The target is a PAS domain-containing protein from Alphaproteobacteria.

Target sequence: MDAAALDTLPFGVIGLDAAGLVDVYSAVEARYAGLKPETVMGRHFFTAVAPCMNNALVAGRFDGEPELDVVIDYVLTFRMRPTRVAVRLIQNPDVPRRYILIQR

Starting nanobody, numbered sequentially rather than by an antibody scheme: EVQLVESGGGLVQPGGSLRLSCAASGFILLLYSMSWVRQAPGKGLEWIGRIEVLEPTKYNPSLKSLVTISRDNSKNTLYLQMNSLRAEDTATYYCARHSLGTDRFDYWGQGTTVTVSS

All structures and binding outcomes here are computed predictions, not laboratory measurements.

Q: What does the mutation F27I, in the binder's CDR1 loop, do?

A: It is predicted to strengthen binding greatly, and this variant becomes the working design. An aromatic ring gives way to a smaller, branched side chain, but neither residue makes lasting contact with the target. The contacts therefore do not explain the gain, though an effect on the loop's shape is possible.

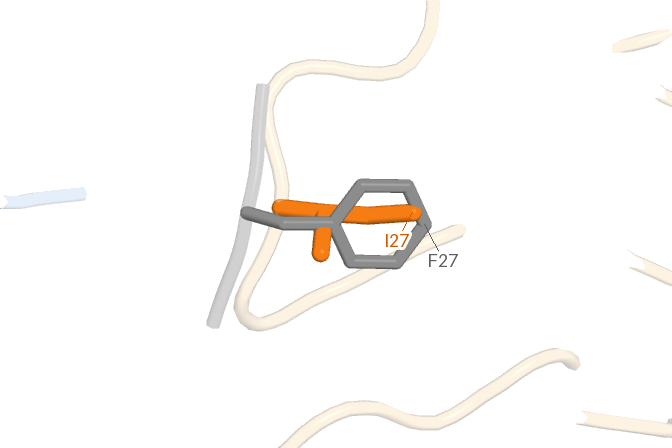
F27I, with the old side chain gray and the new one orange; target residues, blue in the close-ups, are too distant to be drawn here. Dashes in these pictures mark polar contacts in a single prediction; the text follows the consensus of the predictions, so the two can differ.

Q: How does the binder respond to L54G, which removes a side chain from CDR2?

A: Predicted binding is sharply reduced. L54 rests against the target's F11, A86, R88 and Q103, and with glycine there the binder cannot be placed reliably. The lost nonpolar surface is a likely cause, perhaps along with a more flexible loop.

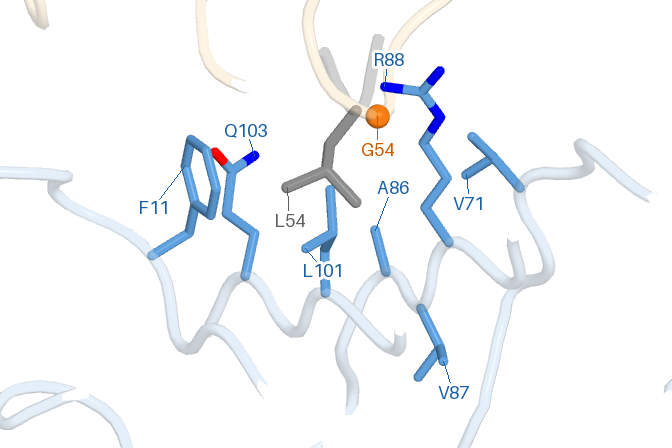
L54G, overlaid on the earlier design's pose, with target residues including F11, A86, R88 and Q103.

Q: What about a negative charge at the same position, with L54D?

A: The calculation strongly disfavors it and finds no dependable binding arrangement. Aspartate might seem a partner for the target's R88, but the leucine it replaces also touches the nonpolar F11 and A86. Burying a charge beside them probably costs more than pairing with arginine could repay.

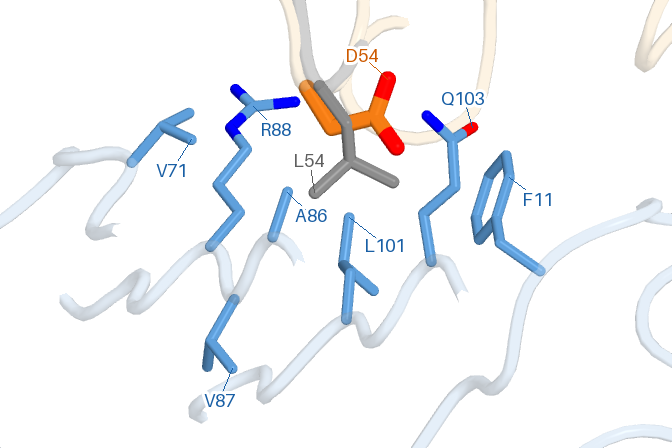
L54D, superimposed on the earlier design's pose, among target residues including F11, A86 and R88.

Q: And how does an aromatic ring fare there, with L54F?

A: This variant is expected to be a stronger binder, and L54F joins F27I in the working design. Phenylalanine keeps the contacts with the target's F11, A86, R88 and Q103 and also reaches the strand residues L101 and I102. The larger, flat side chain appears to fill this site more completely. In CDR3, the binder's L100 also gains contact with the target's P10.

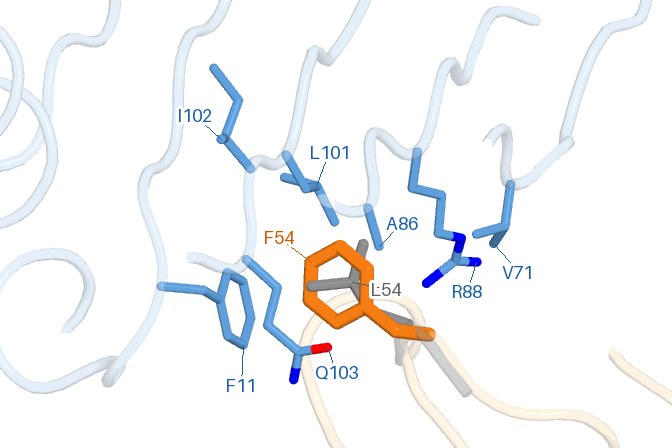
L54F with the target's F11, V71, A86, R88, L101, I102 and Q103.

Q: What happens when leucines in CDR1 and CDR3 are replaced together, in L31N/L100G?

A: The pair is predicted to be very harmful. In the working design, L31 lies against the target's M1, L9 and L101, while L100 covers the target's T8, L9 and P10. With one made polar and the other stripped of its side chain, no convincing complex emerges. Lost hydrophobic packing around L9 is a plausible cause, but the two effects cannot be separated.

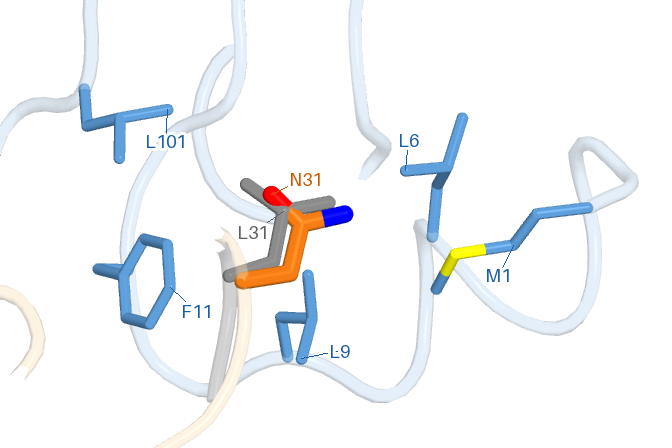
L31N, overlaid on the earlier design's pose, with the target's M1, L6, L9, F11 and L101.

Q: How does F54L/S99G compare, with leucine back in CDR2 and a glycine in CDR3?

A: It is predicted to weaken binding. Leucine gives up the contacts with the target's L101 and I102, and the binder's L100 loses the target's P10. Position 99 has no persistent contact as either serine or glycine. Undoing L54F could account for the result, leaving the effect of S99G itself unknown.

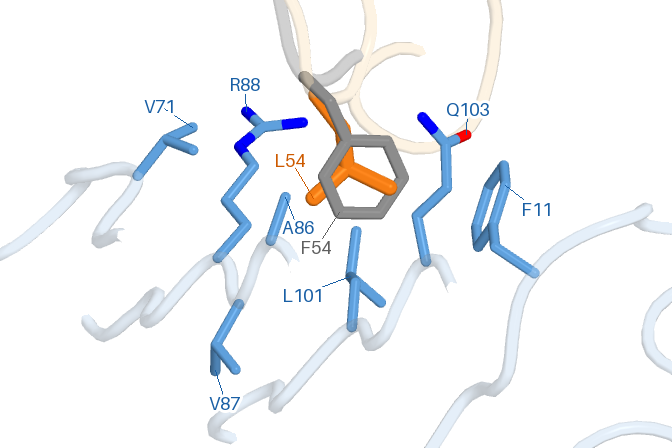
F54L with target residues including F11, A86, R88, L101 and Q103.

Q: What is the effect of enlarging an aromatic side chain in CDR1, with Y32W?

A: Predicted binding is reduced, so Y32 stays. Tyrosine touches the target's M1 and L9, whereas tryptophan retains only L9. The bulkier ring system may be unable to sit against both, a reminder that a larger side chain does not always cover more of the target.

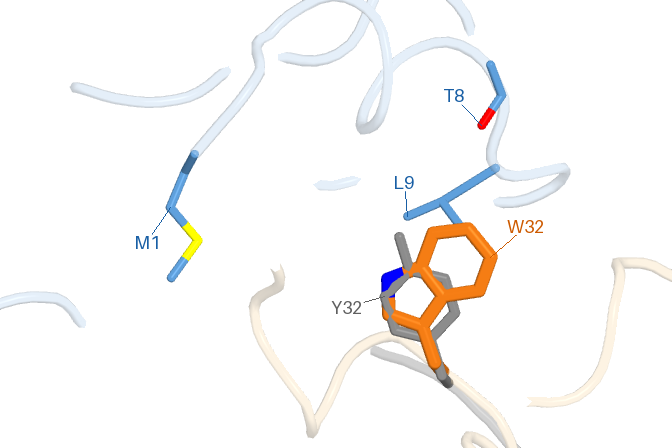
Y32W beside the target's M1, T8 and L9.

Q: How do two conservative CDR1 mutations, L31I/Y32F, turn out?

A: The variant is expected to be a much weaker binder. L31 and Y32 both meet the target's M1 and L9, with L31 also reaching its L101, but after the swap the binder's placement is uncertain. Isoleucine branches closer to the backbone than leucine, and phenylalanine lacks tyrosine's hydroxyl. Either change or both could matter, so staying hydrophobic does not seem to be enough here.

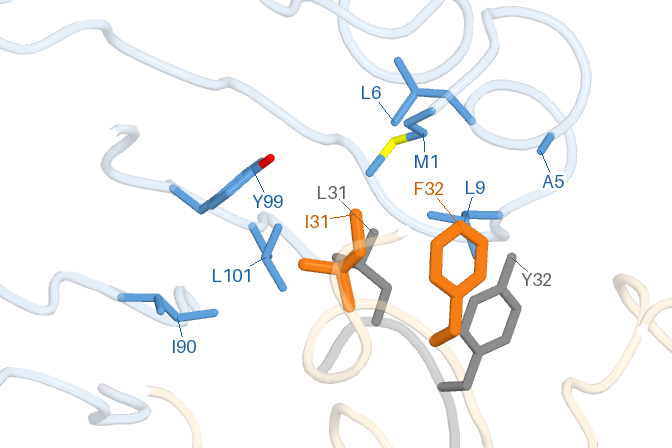
L31I/Y32F with target residues including M1, L6, L9 and L101.

Q: What does L30Y, another CDR1 mutation, do?

A: Predicted binding is essentially unchanged, and the working design keeps L30. Like leucine, tyrosine makes a backbone hydrogen bond to the target's R88 and leans on its I90. Contact with the target's Y99 disappears, as does that between the binder's L31 and the target's M1. The broad ring may offer enough surface against I90 to offset those losses.

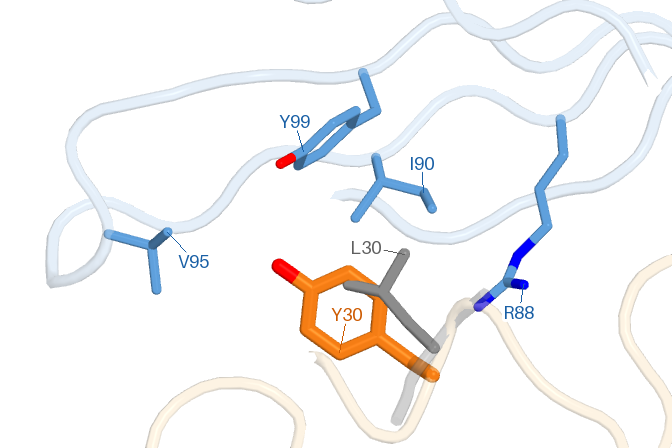
L30Y with the target's R88, I90, V95 and Y99.

Q: What if that side chain is removed instead, with L30G?

A: This is strongly disfavored by the calculation, which no longer settles on a reliable complex. Glycine could in principle keep the backbone hydrogen bond to the target's R88, but it has nothing to set against I90 and Y99. That missing packing, possibly with a looser CDR1, is the likely problem.

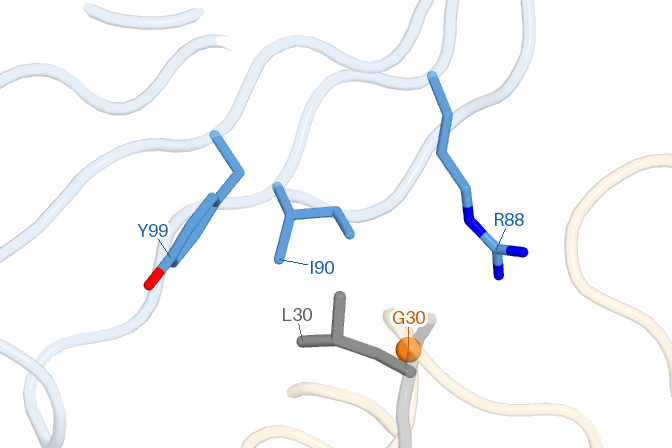
L30G with the target's R88, I90 and Y99.

Q: Back in CDR2, how does a positive charge fare, with F54R?

A: It is predicted to weaken binding severely. The ring's contacts, including those with the target's F11, L101 and I102, give way to an ill-defined complex. Arginine would bring a charge into a largely nonpolar site, next to the target's like-charged R88. Together with L54D, this suggests that neither charge suits position 54.

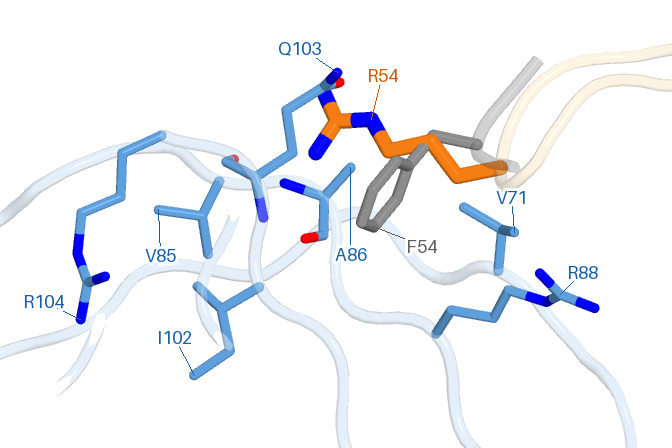
F54R, overlaid on the earlier design's pose, with target residues including A86, R88, I102, Q103 and R104.

Q: What follows from L30N, which puts a polar side chain of roughly leucine's shape into CDR1?

A: Predicted binding is greatly reduced, and the binder docks differently. Position 30 leaves the target's R88, I90 and Y99 to sit against P10 and F11, with a hydrogen bond to Q103. These contacts belong to another arrangement and do not add to the original interface. The amide is probably a poor match for the surface that leucine covers.

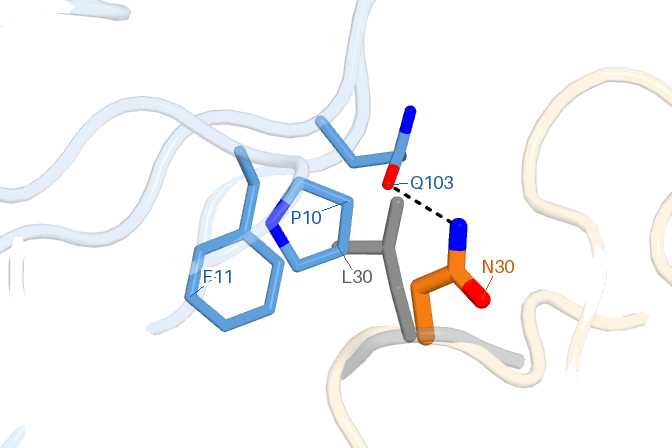
L30N, with the old binder superimposed on the new pose, near the target's P10, F11 and Q103.

Q: And a smaller nonpolar residue there, with L30V?

A: The mutation is predicted to be harmful, though less so than glycine or asparagine. Valine keeps the backbone hydrogen bond to the target's R88 and the contact with I90, but does not reach Y99. Since L30Y also loses Y99 at no clear cost, the better inference is that valine supplies too little nonpolar surface overall.

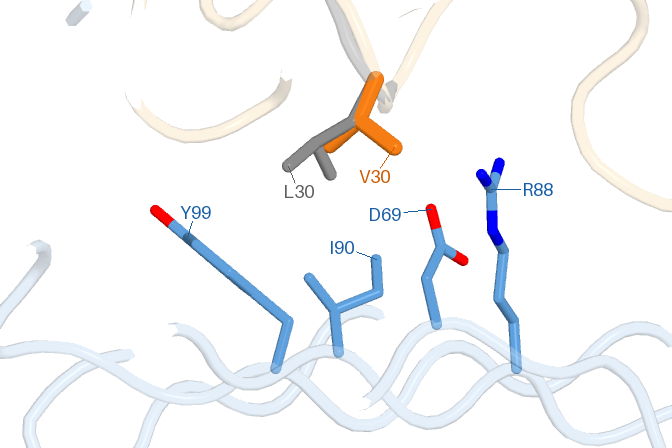
L30V with the target's D69, R88, I90 and Y99.

Q: How does the calculation treat V53E, in CDR2?

A: It disfavors the variant heavily. Glutamate preserves both valine's contact with the target's F11 and its backbone hydrogen bond to R88, so the contacts alone do not explain the drop. One possibility is that the carboxylate pays a high price for shedding water beside the F11 ring.

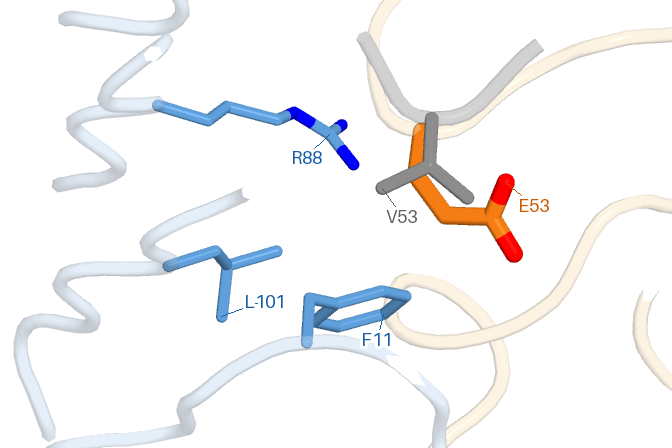
V53E with the target's F11, R88 and L101.

Q: What comes of exchanging a CDR1 leucine for its isomer, with L30I?

A: It is predicted to be harmless but brings no gain, so it is not carried forward. Isoleucine retains the backbone hydrogen bond to the target's R88 and the packing against I90 and Y99, consistent with a site that wants sufficient nonpolar bulk. The binder's framework residue N73 loses its hydrogen bond to the target's D69, with no evident net penalty.

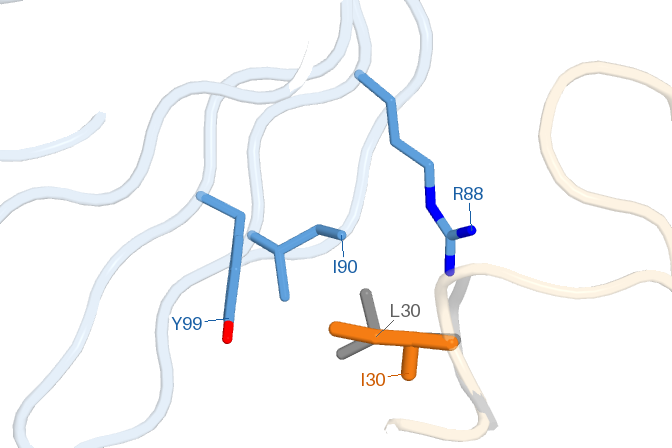
L30I beside the target's R88, I90 and Y99.

Q: What does a large aromatic residue do in place of the CDR2 valine, with V53Y?

A: This variant is expected to be a far weaker binder. Valine sits against the target's F11 while its backbone bonds to R88, and with tyrosine no trustworthy arrangement is found. The ring may crowd this close approach. Taken with V53E, the result suggests a preference for a compact, nonpolar side chain.

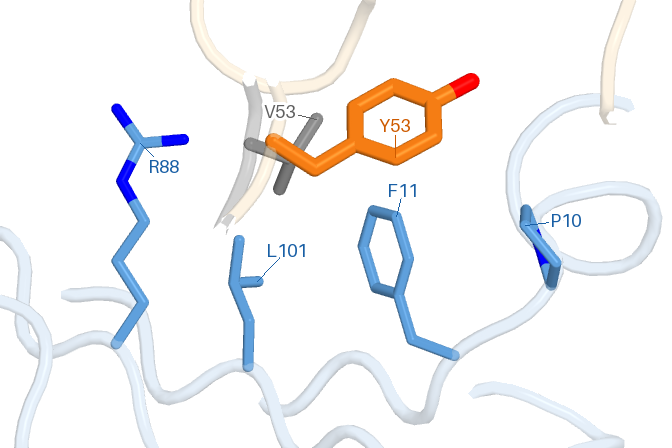
V53Y with the target's P10, F11, R88 and L101.

Q: How does the CDR1 pair I28L/L30F compare with the working design?

A: Predicted binding is improved, and both mutations enter the working design. L28 keeps isoleucine's contact with the target's M1 and adds Y99. F30 holds the backbone hydrogen bond to the target's R88 and still lies against I90 and Y99, while the binder's L31 now also meets the target's F11. CDR1 seems to fit this hydrophobic surface more snugly, although neither mutation can be credited alone.

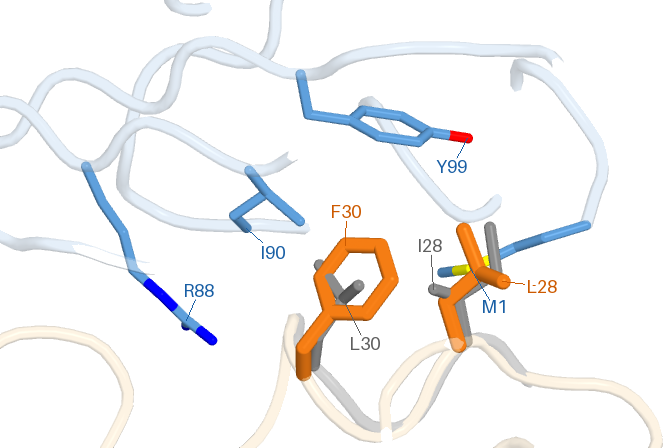
I28L/L30F with the target's M1, R88, I90 and Y99.

Q: What is the result of L31V/L100H, spanning CDR1 and CDR3?

A: The pair is disfavored by the calculation. V31 touches the same target residues as leucine: M1, L9, F11 and L101. H100 keeps the target's L9 and P10 but loses the helix residue T8. The smaller valine may pack more loosely, or the more polar histidine may suit this patch less well, and the variant cannot distinguish between them.

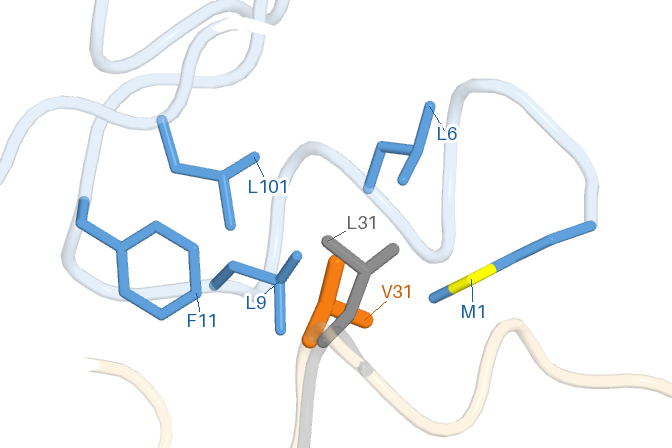
L31V with the target's M1, L6, L9, F11 and L101.

Q: What happens with L28G/F54Y, which removes a CDR1 side chain and adds a hydroxyl in CDR2?

A: Together they are predicted to weaken binding greatly, leaving no well-defined complex, and neither is kept. Glycine cannot reproduce leucine's contacts with the target's M1 and Y99. Tyrosine may push a polar group into the site where phenylalanine meets the target's F11, A86, L101 and I102. Either or both could be responsible.

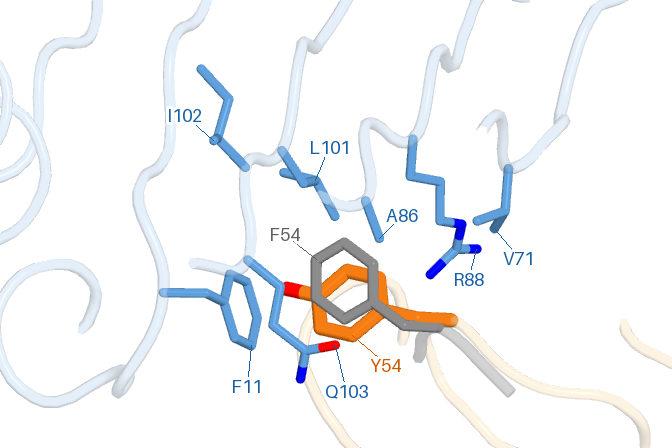
F54Y, overlaid on the earlier design's pose, with target residues including F11, A86, L101 and I102.

The best design overall carries F27I/I28L/L30F/L54F. It is predicted to bind much more strongly than the starting nanobody, and its interface is modelled with confidence.

Final sequence: EVQLVESGGGLVQPGGSLRLSCAASGILLFLYSMSWVRQAPGKGLEWIGRIEVFEPTKYNPSLKSLVTISRDNSKNTLYLQMNSLRAEDTATYYCARHSLGTDRFDYWGQGTTVTVSS

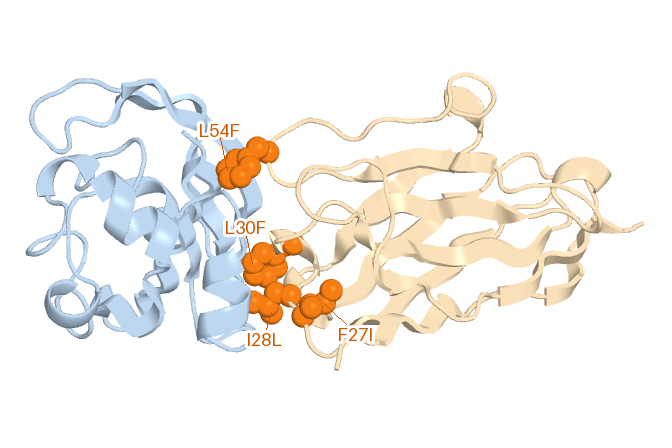
The whole final complex, with the target pale blue, the binder pale orange and the side chains that differ from the start shown as orange spheres.

Against this target, the predictions favor closely fitted hydrophobic side chains, supported by backbone hydrogen bonds from binder positions 30 and 53 to the target's R88. In CDR2, they favor a compact valine at 53, against the target's F11, and phenylalanine at 54, reaching its A86, L101, I102 and Q103.

In CDR1, position 30 calls for nonpolar bulk against the target's I90. Leucine, isoleucine and tyrosine fare about equally, and phenylalanine paired with L28 fares best. Isoleucine is preferred to phenylalanine at 27, despite making no lasting contact. The binder's L31 and Y32, with L100 in CDR3, surround the target's L9 and are best retained, although the evidence for 31 and 100 comes only from paired mutations. The framework adds a salt bridge from R71 and a hydrogen bond from N73 to the target's D69, but no variant mutates these residues.

The predictions argue against charge at 53 or 54, glycine at 30 or 54, small or strongly polar residues at 30, and larger rings such as tryptophan at 32 or tyrosine at 53. Even beside the target's positively charged R88, they favor well-fitted nonpolar side chains over acidic ones.